# Reshaping a Minibinder for a Bacterial YhcG N-terminal Domain-Containing Protein

Target, a bacterial YhcG N-terminal domain-containing protein: MSKPASKKKITSPAITKAYPVLLEDIGQLLEAARRSSARAVNALMTATYREIGRRIVEFEQGGKKRAGYGAELLEQLAQDLTAQFGRGFSRRNLQDMRSLYQAFSLEQIWQALSAKSV

Starting minibinder, 66 residues: SEERLRKLASVLFHAYSNQYDYAIRQGDDEVRKGAVDSLKMLRESGLSDYLPPELKEALEKIIKEN

A model of the two together, with the target as the first chain:
């Protein structure tokens, strides 16, 4: 008993409603993958900025013997990072990256970013 | 800890907008879309409400243009 190969042509639903369900299922998978990829990039950038903060703090702490670098350190870093990587590395932004490390774990940052309205 | 949320929002905005500016300069559409999605996540989370008005306006402009 051969199966009718032309059921799609006669506009009858195929015996399997699988194609529209398959298409929607694949579409949802692709959208989920896109959101996961965006989250991964977001996580990497966020973690990088927090790690910048950590490295500033540890340089400052290792430099208790280099205590004169405080405000000058961030100003010099701001100038050098801006020259190499563009805007967004002002002294204030570097202070905020330092504060990000000191105040938030990565999990806390992700919780805040994942908070849903309502 | 409203001050903490303001600092968090500002740092994240600058991270994502820096990535956006980089992508524009490189002509990298995939990185650009990722940065815009990150800015949308910042808005969706409610963190963008803690931004100074100038940064919130910049965020909205980037999203509208993309």
């Amino acid at each position: 008993m051969s199966k009718p190969a032309s059921k799609k042509k006669i506009t009858s639903p195929a015996i399997t409603k699988a194609y529209p369900v398959l298409l929607e299922d694949i579409g949802q998978l692709l959208e989920a993958a896109r959101r996961s990829s965006a989250r991964a990039v977001n996580a990497l950038m966020t973690a990088t900025y927090r790690e910048i903060g950590r490295r500033i703090v540890e340089f400052e702490q290792g430099g208790k013997k280099r205590a004169g670098y405080g405000a000058e350190l961030l100003e010099q870093l701001a100038q050098d990072l801006t020259a190499q990587f563009g805007r967004g590395f002002s002294r204030r932004n570097l202070q905020d990256m330092r504060s990000l490390y000191q105040a938030f774990s990565l999990e806390q940052i992700w919780q805040a970013l994942s908070a849903k309205s309502v | 800890s409203e001050e903490r949320l303001r600092k968090l929002a500002s740092v994240l905005f600058h991270a994502y907008s820096n990535q956006y500016d980089y992508a524009i300069r490189q002509g990298d559409d995939e990185v650009r879309k990722g940065a815009v999605d990150s800015l949308k996540m910042l808005r969706e989370s409610g963190l963008s409400d803690y931004l100074p008005p100038e940064l919130k306006e910049a965020l909205e402009k980037i999203i509208k243009e993309n």

The site on the target was mostly helical. It combined nonpolar side chains, including Val41, Met45, Leu100 and Leu113, with polar ones such as Arg34, Asn42 and Asn93, while neighbouring loops supplied Arg87 and Phe104. All structures and binding effects described here were computed, not measured. Each mutant was compared with the parent sequence, meaning the best design up to that point.

## 1. Leu8Asp/Glu44Lys

The predicted effect of Leu8Asp/Glu44Lys was unfavorable for binding. The replacements put a carboxylate in place of a nonpolar group in binder helix 1 and reversed a charge in helix 2. Neither the starting design nor the mutant could be placed reliably on the target, so contacts could not explain the result.

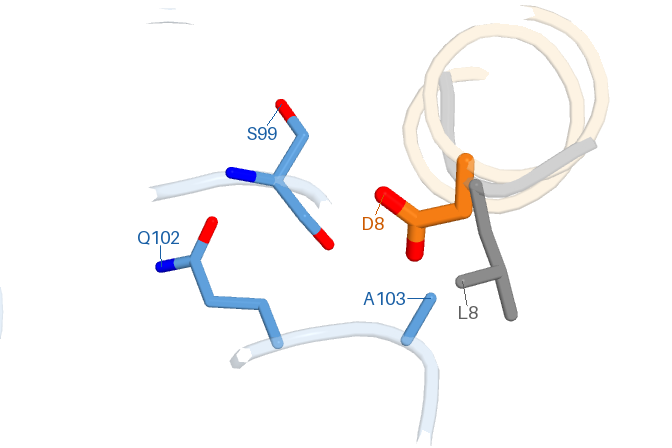
Leu8Asp near target Ser99, Gln102 and Ala103, with the old binder laid onto the new pose, the old side chain gray, the new one orange and target residues blue. In every panel, a dashed line is a polar contact in that particular model; the description keeps to bonds found in a majority of the models.

## 2. Tyr16Lys/Leu47Gln

Mutant Tyr16Lys/Leu47Gln, modelled against the target, showed a loss in affinity. An aromatic ring in helix 1 and a leucine in a binder loop gave way to more polar groups. Losing hydrophobic surface may have mattered, but the binding geometry remained uncertain, and the starting design stayed the parent sequence.

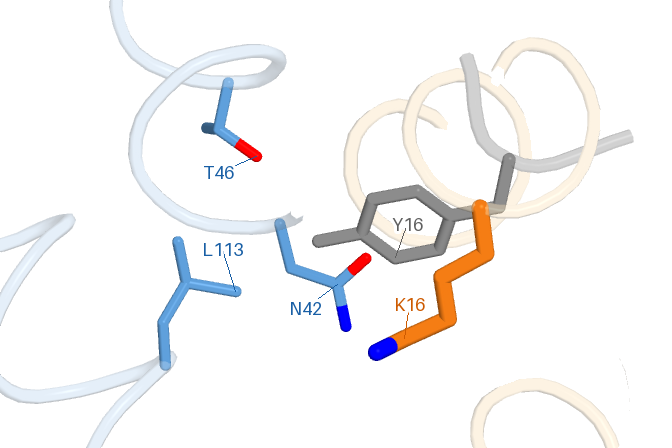
Tyr16Lys with target Asn42, Thr46 and Leu113.

## 3. Ser38Tyr

The computed effect of Ser38Tyr on affinity was beneficial. The binder now took a defined position, with the new tyrosine in helix 2 resting against target Asn42, Ala43, Trp110 and Leu113. It plausibly offered nonpolar surface that serine lacked, although this did not show that a ring was required. The replacement was carried forward.

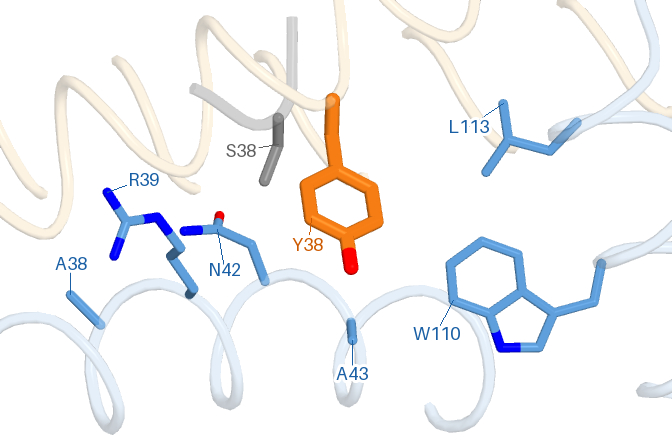
Ser38Tyr with target Asn42, Ala43, Trp110 and Leu113.

## 4. Leu5Tyr

In terms of predicted binding, Leu5Tyr was an improvement over the parent sequence. Leucine in helix 1 had only grazed target Phe104, whereas tyrosine packed against it, suggesting a useful pairing of aromatic rings. Binder Glu44 gained a backbone hydrogen bond to target Ser117, although binder Arg4 lost its bond to the target Ala103 backbone and binder Leu42 eased away from target Leu113. Tyr5 was kept.

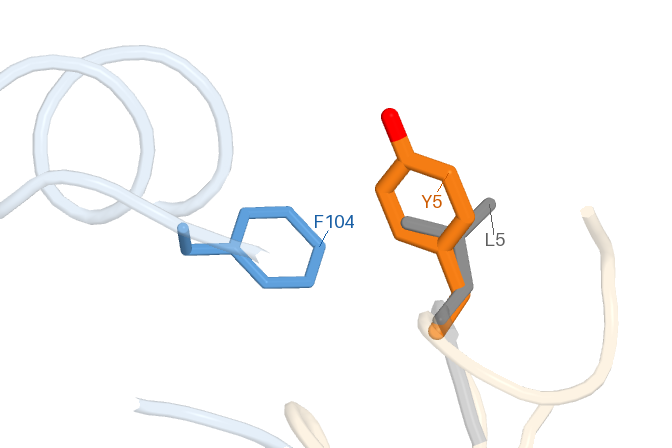
Leu5Tyr beside target Phe104.

## 5. Val31Lys

Val31Lys was predicted to be strongly unfavorable for binding. The valine in helix 2 had made only glancing contact with target Ala38 and Asn42, yet the mutant could no longer be positioned with confidence. Such light contacts did not explain so large an effect, and the parent sequence stood.

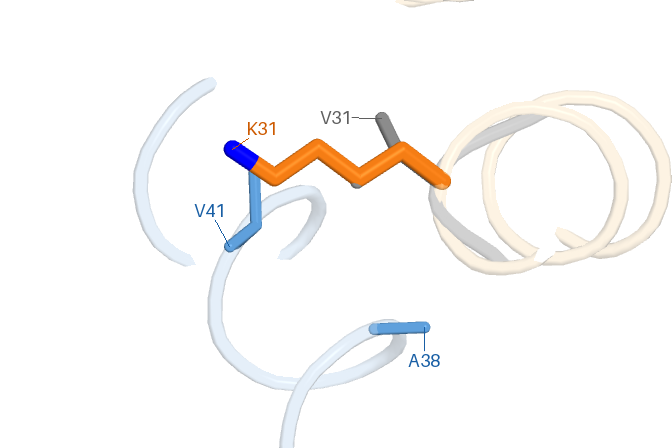
Val31Lys near target Ala38 and Val41, with the mutant laid onto the earlier design's pose.

## 6. Gln19Phe/Val31Lys

Mutant Gln19Phe/Val31Lys, modelled against the target, showed a gain in affinity. In helix 1, Gln19 had touched target Met45, while phenylalanine also reached target Arg34, Val41 and Asn42. Binder Lys31 lay against target Ala38 and hydrogen-bonded to the target backbone at Arg34 and Ser36. Target Arg34 also gained a hydrogen bond with binder Asn18 and packing from binder Tyr22, although it came near the like charge of binder Arg25.

Only Phe19 distinguished this mutant from the preceding one, so its ring probably seated the binder in a way that accommodated the lysine. Whether Lys31 itself helped was unresolved. Both replacements were carried forward.

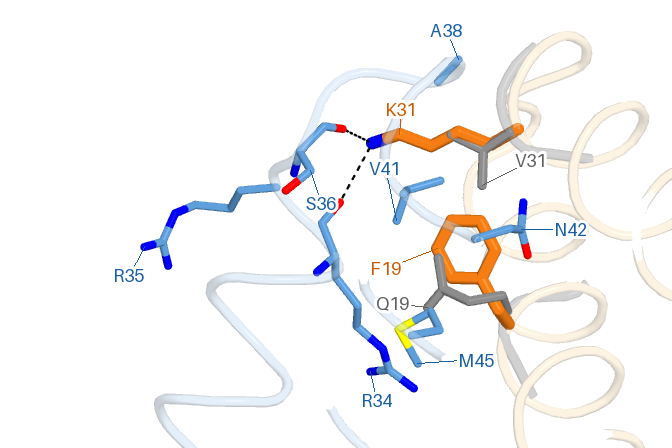
Gln19Phe/Val31Lys with target Arg34, Ser36, Ala38, Val41, Asn42 and Met45.

## 7. Tyr22Gln/Tyr38Phe

The expected effect of Tyr22Gln/Tyr38Phe on affinity was highly detrimental. Binder Tyr22 had lain against target Arg34, and binder Tyr38 against target Asn42, Ala43, Trp110 and Leu113. With one ring removed and the other stripped of its hydroxyl, no reliable complex emerged. Aromatic rings pair well with arginine, making Tyr22 a plausible source of the loss, but the replacements were not separated.

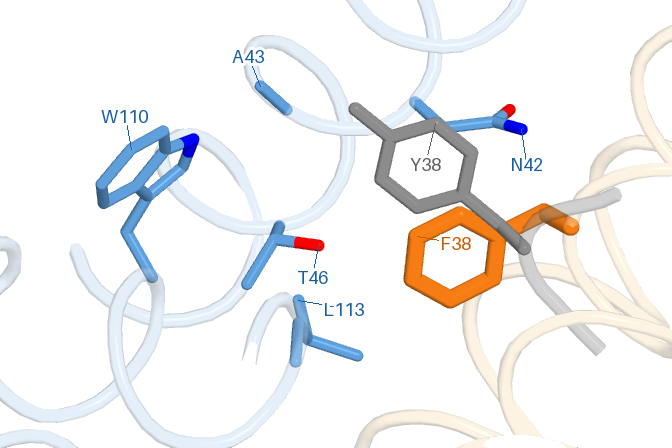
Tyr38Phe with target Asn42, Ala43, Thr46, Trp110 and Leu113.

## 8. Leu8Phe/Asn18Ser

In terms of computed binding, Leu8Phe/Asn18Ser was a large step backward from the parent sequence. In helix 1, Leu8 had nestled among target Leu100, Phe104 and Ile109, while Asn18 had hydrogen-bonded to target Arg34 and the target backbone at Phe85 and Arg87. The mutant's placement was uncertain. Phenylalanine may have crowded the hydrophobic patch, or serine may have been too short to reach the polar partners.

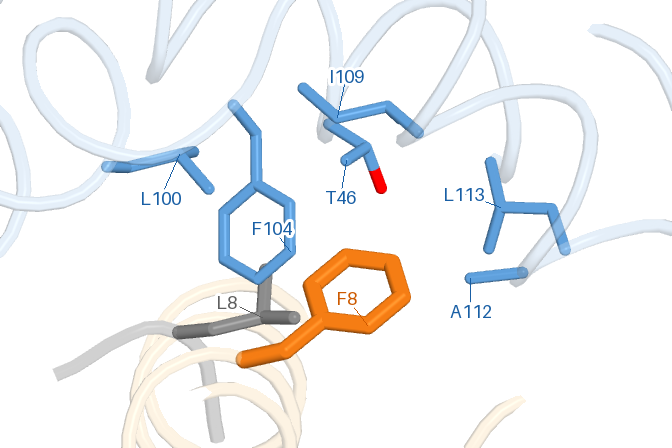
Leu8Phe with target Leu100, Phe104, Ile109 and Leu113.

## 9. Ser45Leu

The predicted effect of Ser45Leu was strongly unfavorable for binding. Serine in helix 2 had sat against target Leu113, and with leucine there the binder had no well-defined position. Although the neighbour was hydrophobic, the space may have been too tight for a larger, branched side chain.

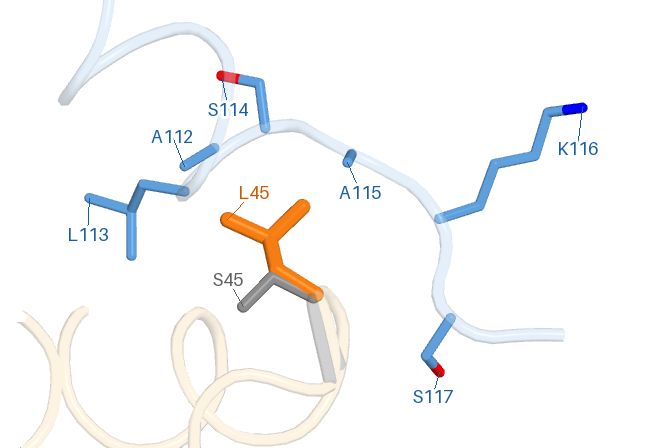
Ser45Leu near target Ala112 through Ser117, with the mutant laid onto the earlier design's pose.

## 10. Arg4Lys/Tyr38Ala

Mutant Arg4Lys/Tyr38Ala, modelled against the target, showed a gain in affinity. Lysine in helix 1 kept arginine's contact with target Phe104 but not its packing or hydrogen bond at target Ala103. Alanine in helix 2 touched target Val41 and Asn42, giving up target Ala43, Trp110 and Leu113.

Elsewhere, binder Leu12 now met target Thr46 and Leu113, and binder Ala15 met target Met45. Binder Phe19 lost contact with target Arg34 and Asn42, and binder Lys31 lost its bond to that arginine's backbone. Removing the bulky ring may have let helix 1 settle closer while keeping position 38 nonpolar, though neither replacement was tested alone. Both entered the parent sequence.

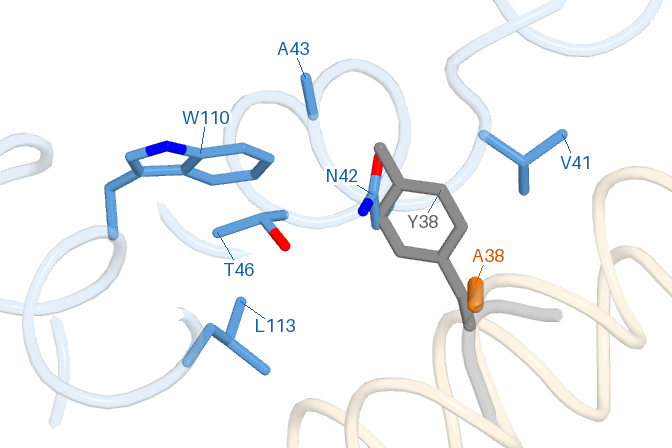
Tyr38Ala with target Val41, Asn42, Thr46, Trp110 and Leu113.

## 11. Phe19Leu

The computed effect of Phe19Leu on affinity was highly detrimental. Leucine still touched target Met45 but no longer reached target Val41, and binder Asn18, Tyr22 and Arg25 all parted from target Arg34. Hydrophobicity alone was apparently insufficient, and the broader ring may have supported the neighbouring interactions.

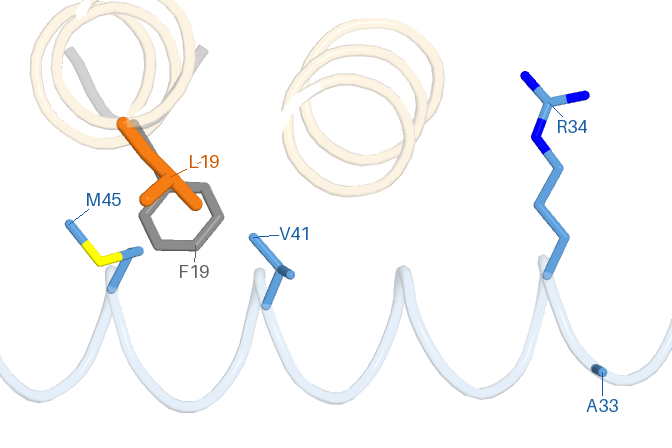
Phe19Leu with target Ala33, Arg34, Val41 and Met45.

## 12. His14Tyr/Asn18Leu

In terms of predicted binding, His14Tyr/Asn18Leu fell far behind the parent sequence. In helix 1, His14 had rested on target Gly88 and Asn93 and hydrogen-bonded to the latter. Tyrosine was bulkier, and leucine could not reproduce the side-chain hydrogen bonds from binder Asn18 to target Arg34, Phe85 and Arg87. Either change could have accounted for the lack of a dependable binding geometry.

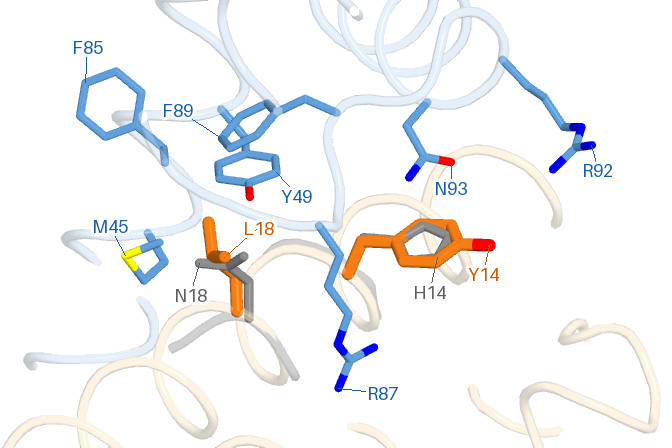
His14Tyr/Asn18Leu with target Phe85, Arg87, Phe89 and Asn93.

## 13. His14Glu

His14Glu was predicted to be unfavorable for binding. Glutamate stayed against target Gly88 and formed a salt bridge with target Arg87, which also gained a hydrogen bond with binder Ser17. However, the contacts with target Asn93 disappeared, and binder Met41 left target Asn42. The new charge pair apparently did not repay the loss of histidine's fit.

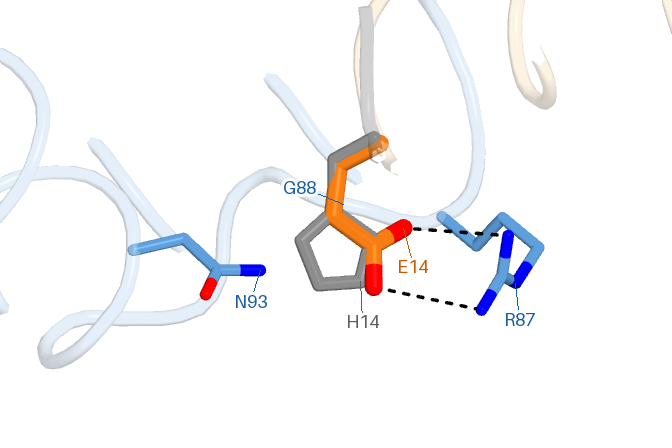
His14Glu with target Arg87, Gly88 and Asn93.

## 14. Leu12Pro

Mutant Leu12Pro, modelled against the target, showed a large loss in affinity. Leucine had packed among target Thr46, Ile109 and Leu113, whereas the mutant could not be placed reliably. Proline lacks the backbone amide hydrogen that a helix uses, so it probably distorted helix 1 as well as removing hydrophobic contact.

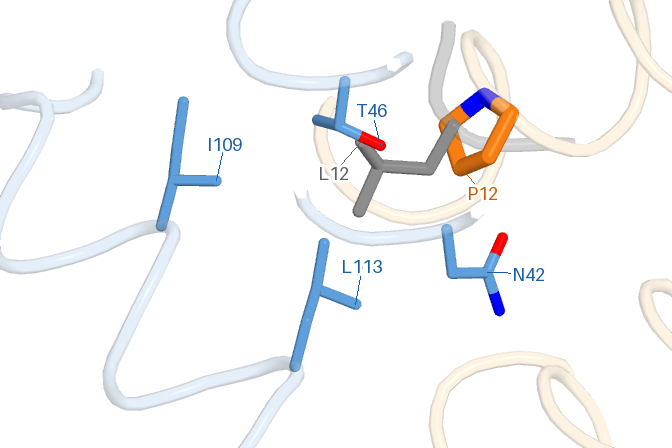
Leu12Pro with target Asn42, Thr46, Ile109 and Leu113.

## 15. Ser45Leu

The expected effect of Ser45Leu on affinity, now in the parent sequence carrying Lys4 and Ala38, was highly detrimental. Serine's contact with target Leu113 again gave way to an ill-defined complex. The same result in two backgrounds strengthened the inference that this position suited a small side chain.

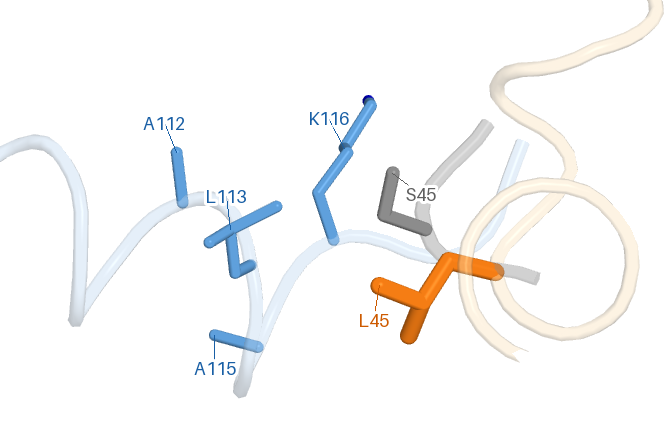
Ser45Leu with target Ala112, Leu113, Ala115 and Lys116.

## 16. Ala15Leu/Leu42Phe

In terms of computed binding, Ala15Leu/Leu42Phe was a large step backward from the parent sequence. Alanine in helix 1 had fitted against target Met45 and Tyr49, while leucine met target Tyr49, Asn93, Asp96 and Met97. Position 42 in helix 2 only brushed target Leu113 with either side chain.

The binder shifted, bringing its Arg25 against the like-charged target Arg87 and its Met41 onto target Arg39. Binder Tyr5 and Leu8 lost their respective contacts with target Phe104 and Leu100. Crowding at position 15 was a plausible cause, though this pair could not establish it.

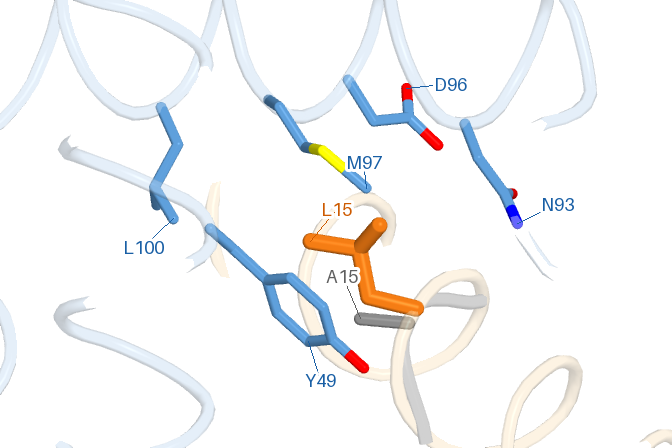
Ala15Leu near target Tyr49, Asn93, Asp96 and Met97, with the old binder laid onto the new pose.

## 17. Glu30Asp

The predicted effect of Glu30Asp was strongly unfavorable for binding. Glutamate in helix 2 had made no lasting contact with the target, whereas aspartate formed a salt bridge with target Arg34. That arginine simultaneously left binder Asn18, Tyr22 and Arg25. The new bridge may have drawn it away from more valuable hydrogen bonding and aromatic packing.

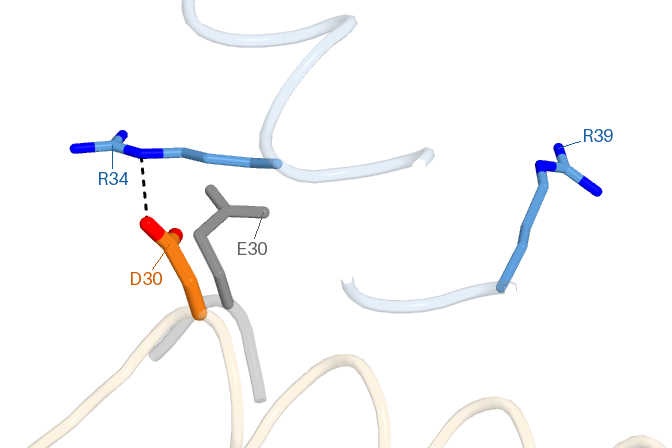
Glu30Asp with target Arg34 and Arg39.

## 18. Ala35Pro

Mutant Ala35Pro, modelled against the target, showed a large loss in affinity. Alanine had lightly touched target Val41, while proline pressed against target Met45. Binder Ala15, Asn18 and Phe19 lost their respective contacts with target Met45, Arg34 and Val41. Proline may have bent helix 2 and intruded on surface used by helix 1.

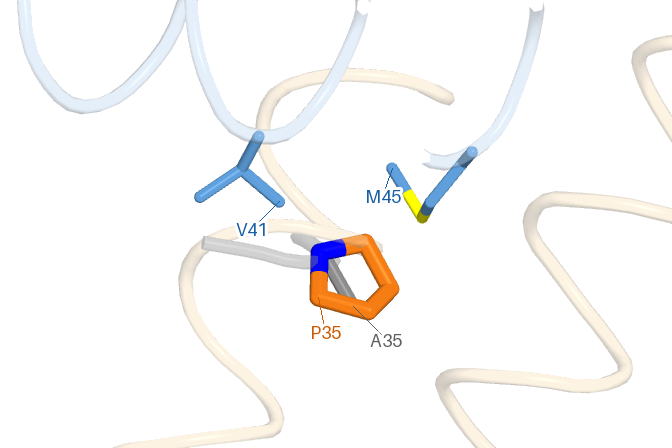
Ala35Pro with target Val41 and Met45.

## 19. Ala15Leu

The computed effect of Ala15Leu alone on affinity was highly detrimental. Leucine kept contact with target Tyr49 but exchanged target Met45 for Asp96 and Met97, and the binder shifted again. Binder Leu12 reached target Leu100 and binder Asn18 bonded to target Asn93, but binder Tyr5 left target Phe104 and binder Lys7 left target Asp96 and Ser99. This replacement thus sufficed without Leu42Phe, probably because its bulk displaced helix 1.

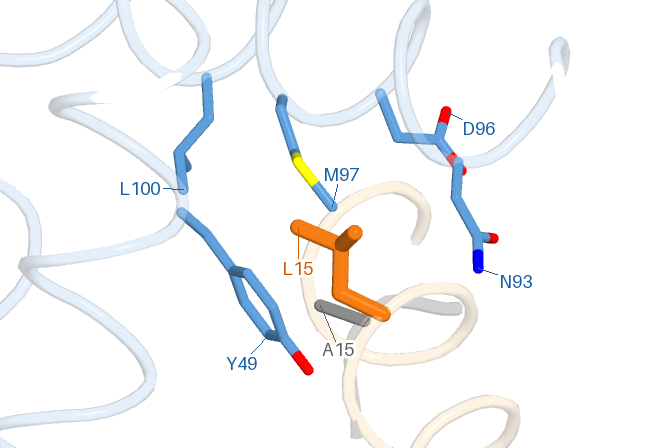
Ala15Leu near target Tyr49, Asp96, Met97 and Leu100, with the old binder laid onto the new pose.

## The resulting design and the target's preferences

The best design was mutant 10, which differed from the start by Arg4Lys/Leu5Tyr/Gln19Phe/Val31Lys/Ser38Ala. It was predicted to bind far better than the starting design, with a confidently modelled interface.

Final sequence: SEEKYRKLASVLFHAYSNFYDYAIRQGDDEKRKGAVDALKMLRESGLSDYLPPELKEALEKIIKEN

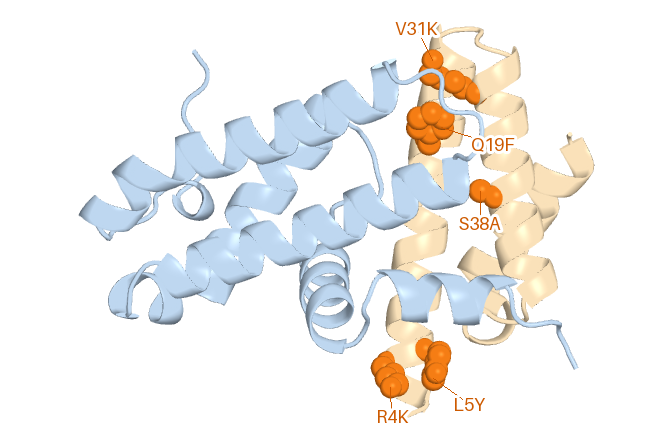
The whole final complex, with the target pale blue, the binder pale orange and side chains that differ from the start shown as orange spheres.

The predictions favored an interface carried mainly by binder helix 1. Aromatic rings suited position 5, against target Phe104, and position 19, against target Val41 and Met45. Between them, binder Leu8, Val11 and Leu12 covered the hydrophobic surface around target Leu100, Ile109 and Leu113, while a small alanine suited position 15. Binder His14 and Asn18 supplied hydrogen bonds to target Asn93, Arg34 and the nearby loop backbone, and binder Tyr22 lay against that arginine. Positions 8, 18 and 22 were changed only alongside other replacements, and position 11 not at all, so their individual importance was less certain.

In helix 2, the predictions favored alanine at position 38, at least together with Lys4, and serine at position 45. Lys31 was accepted only in company with Phe19. They disfavored proline within either helix, leucine's bulk at positions 15 and 45, and new salt bridges that came at the expense of existing contacts with target Arg34 or Asn93.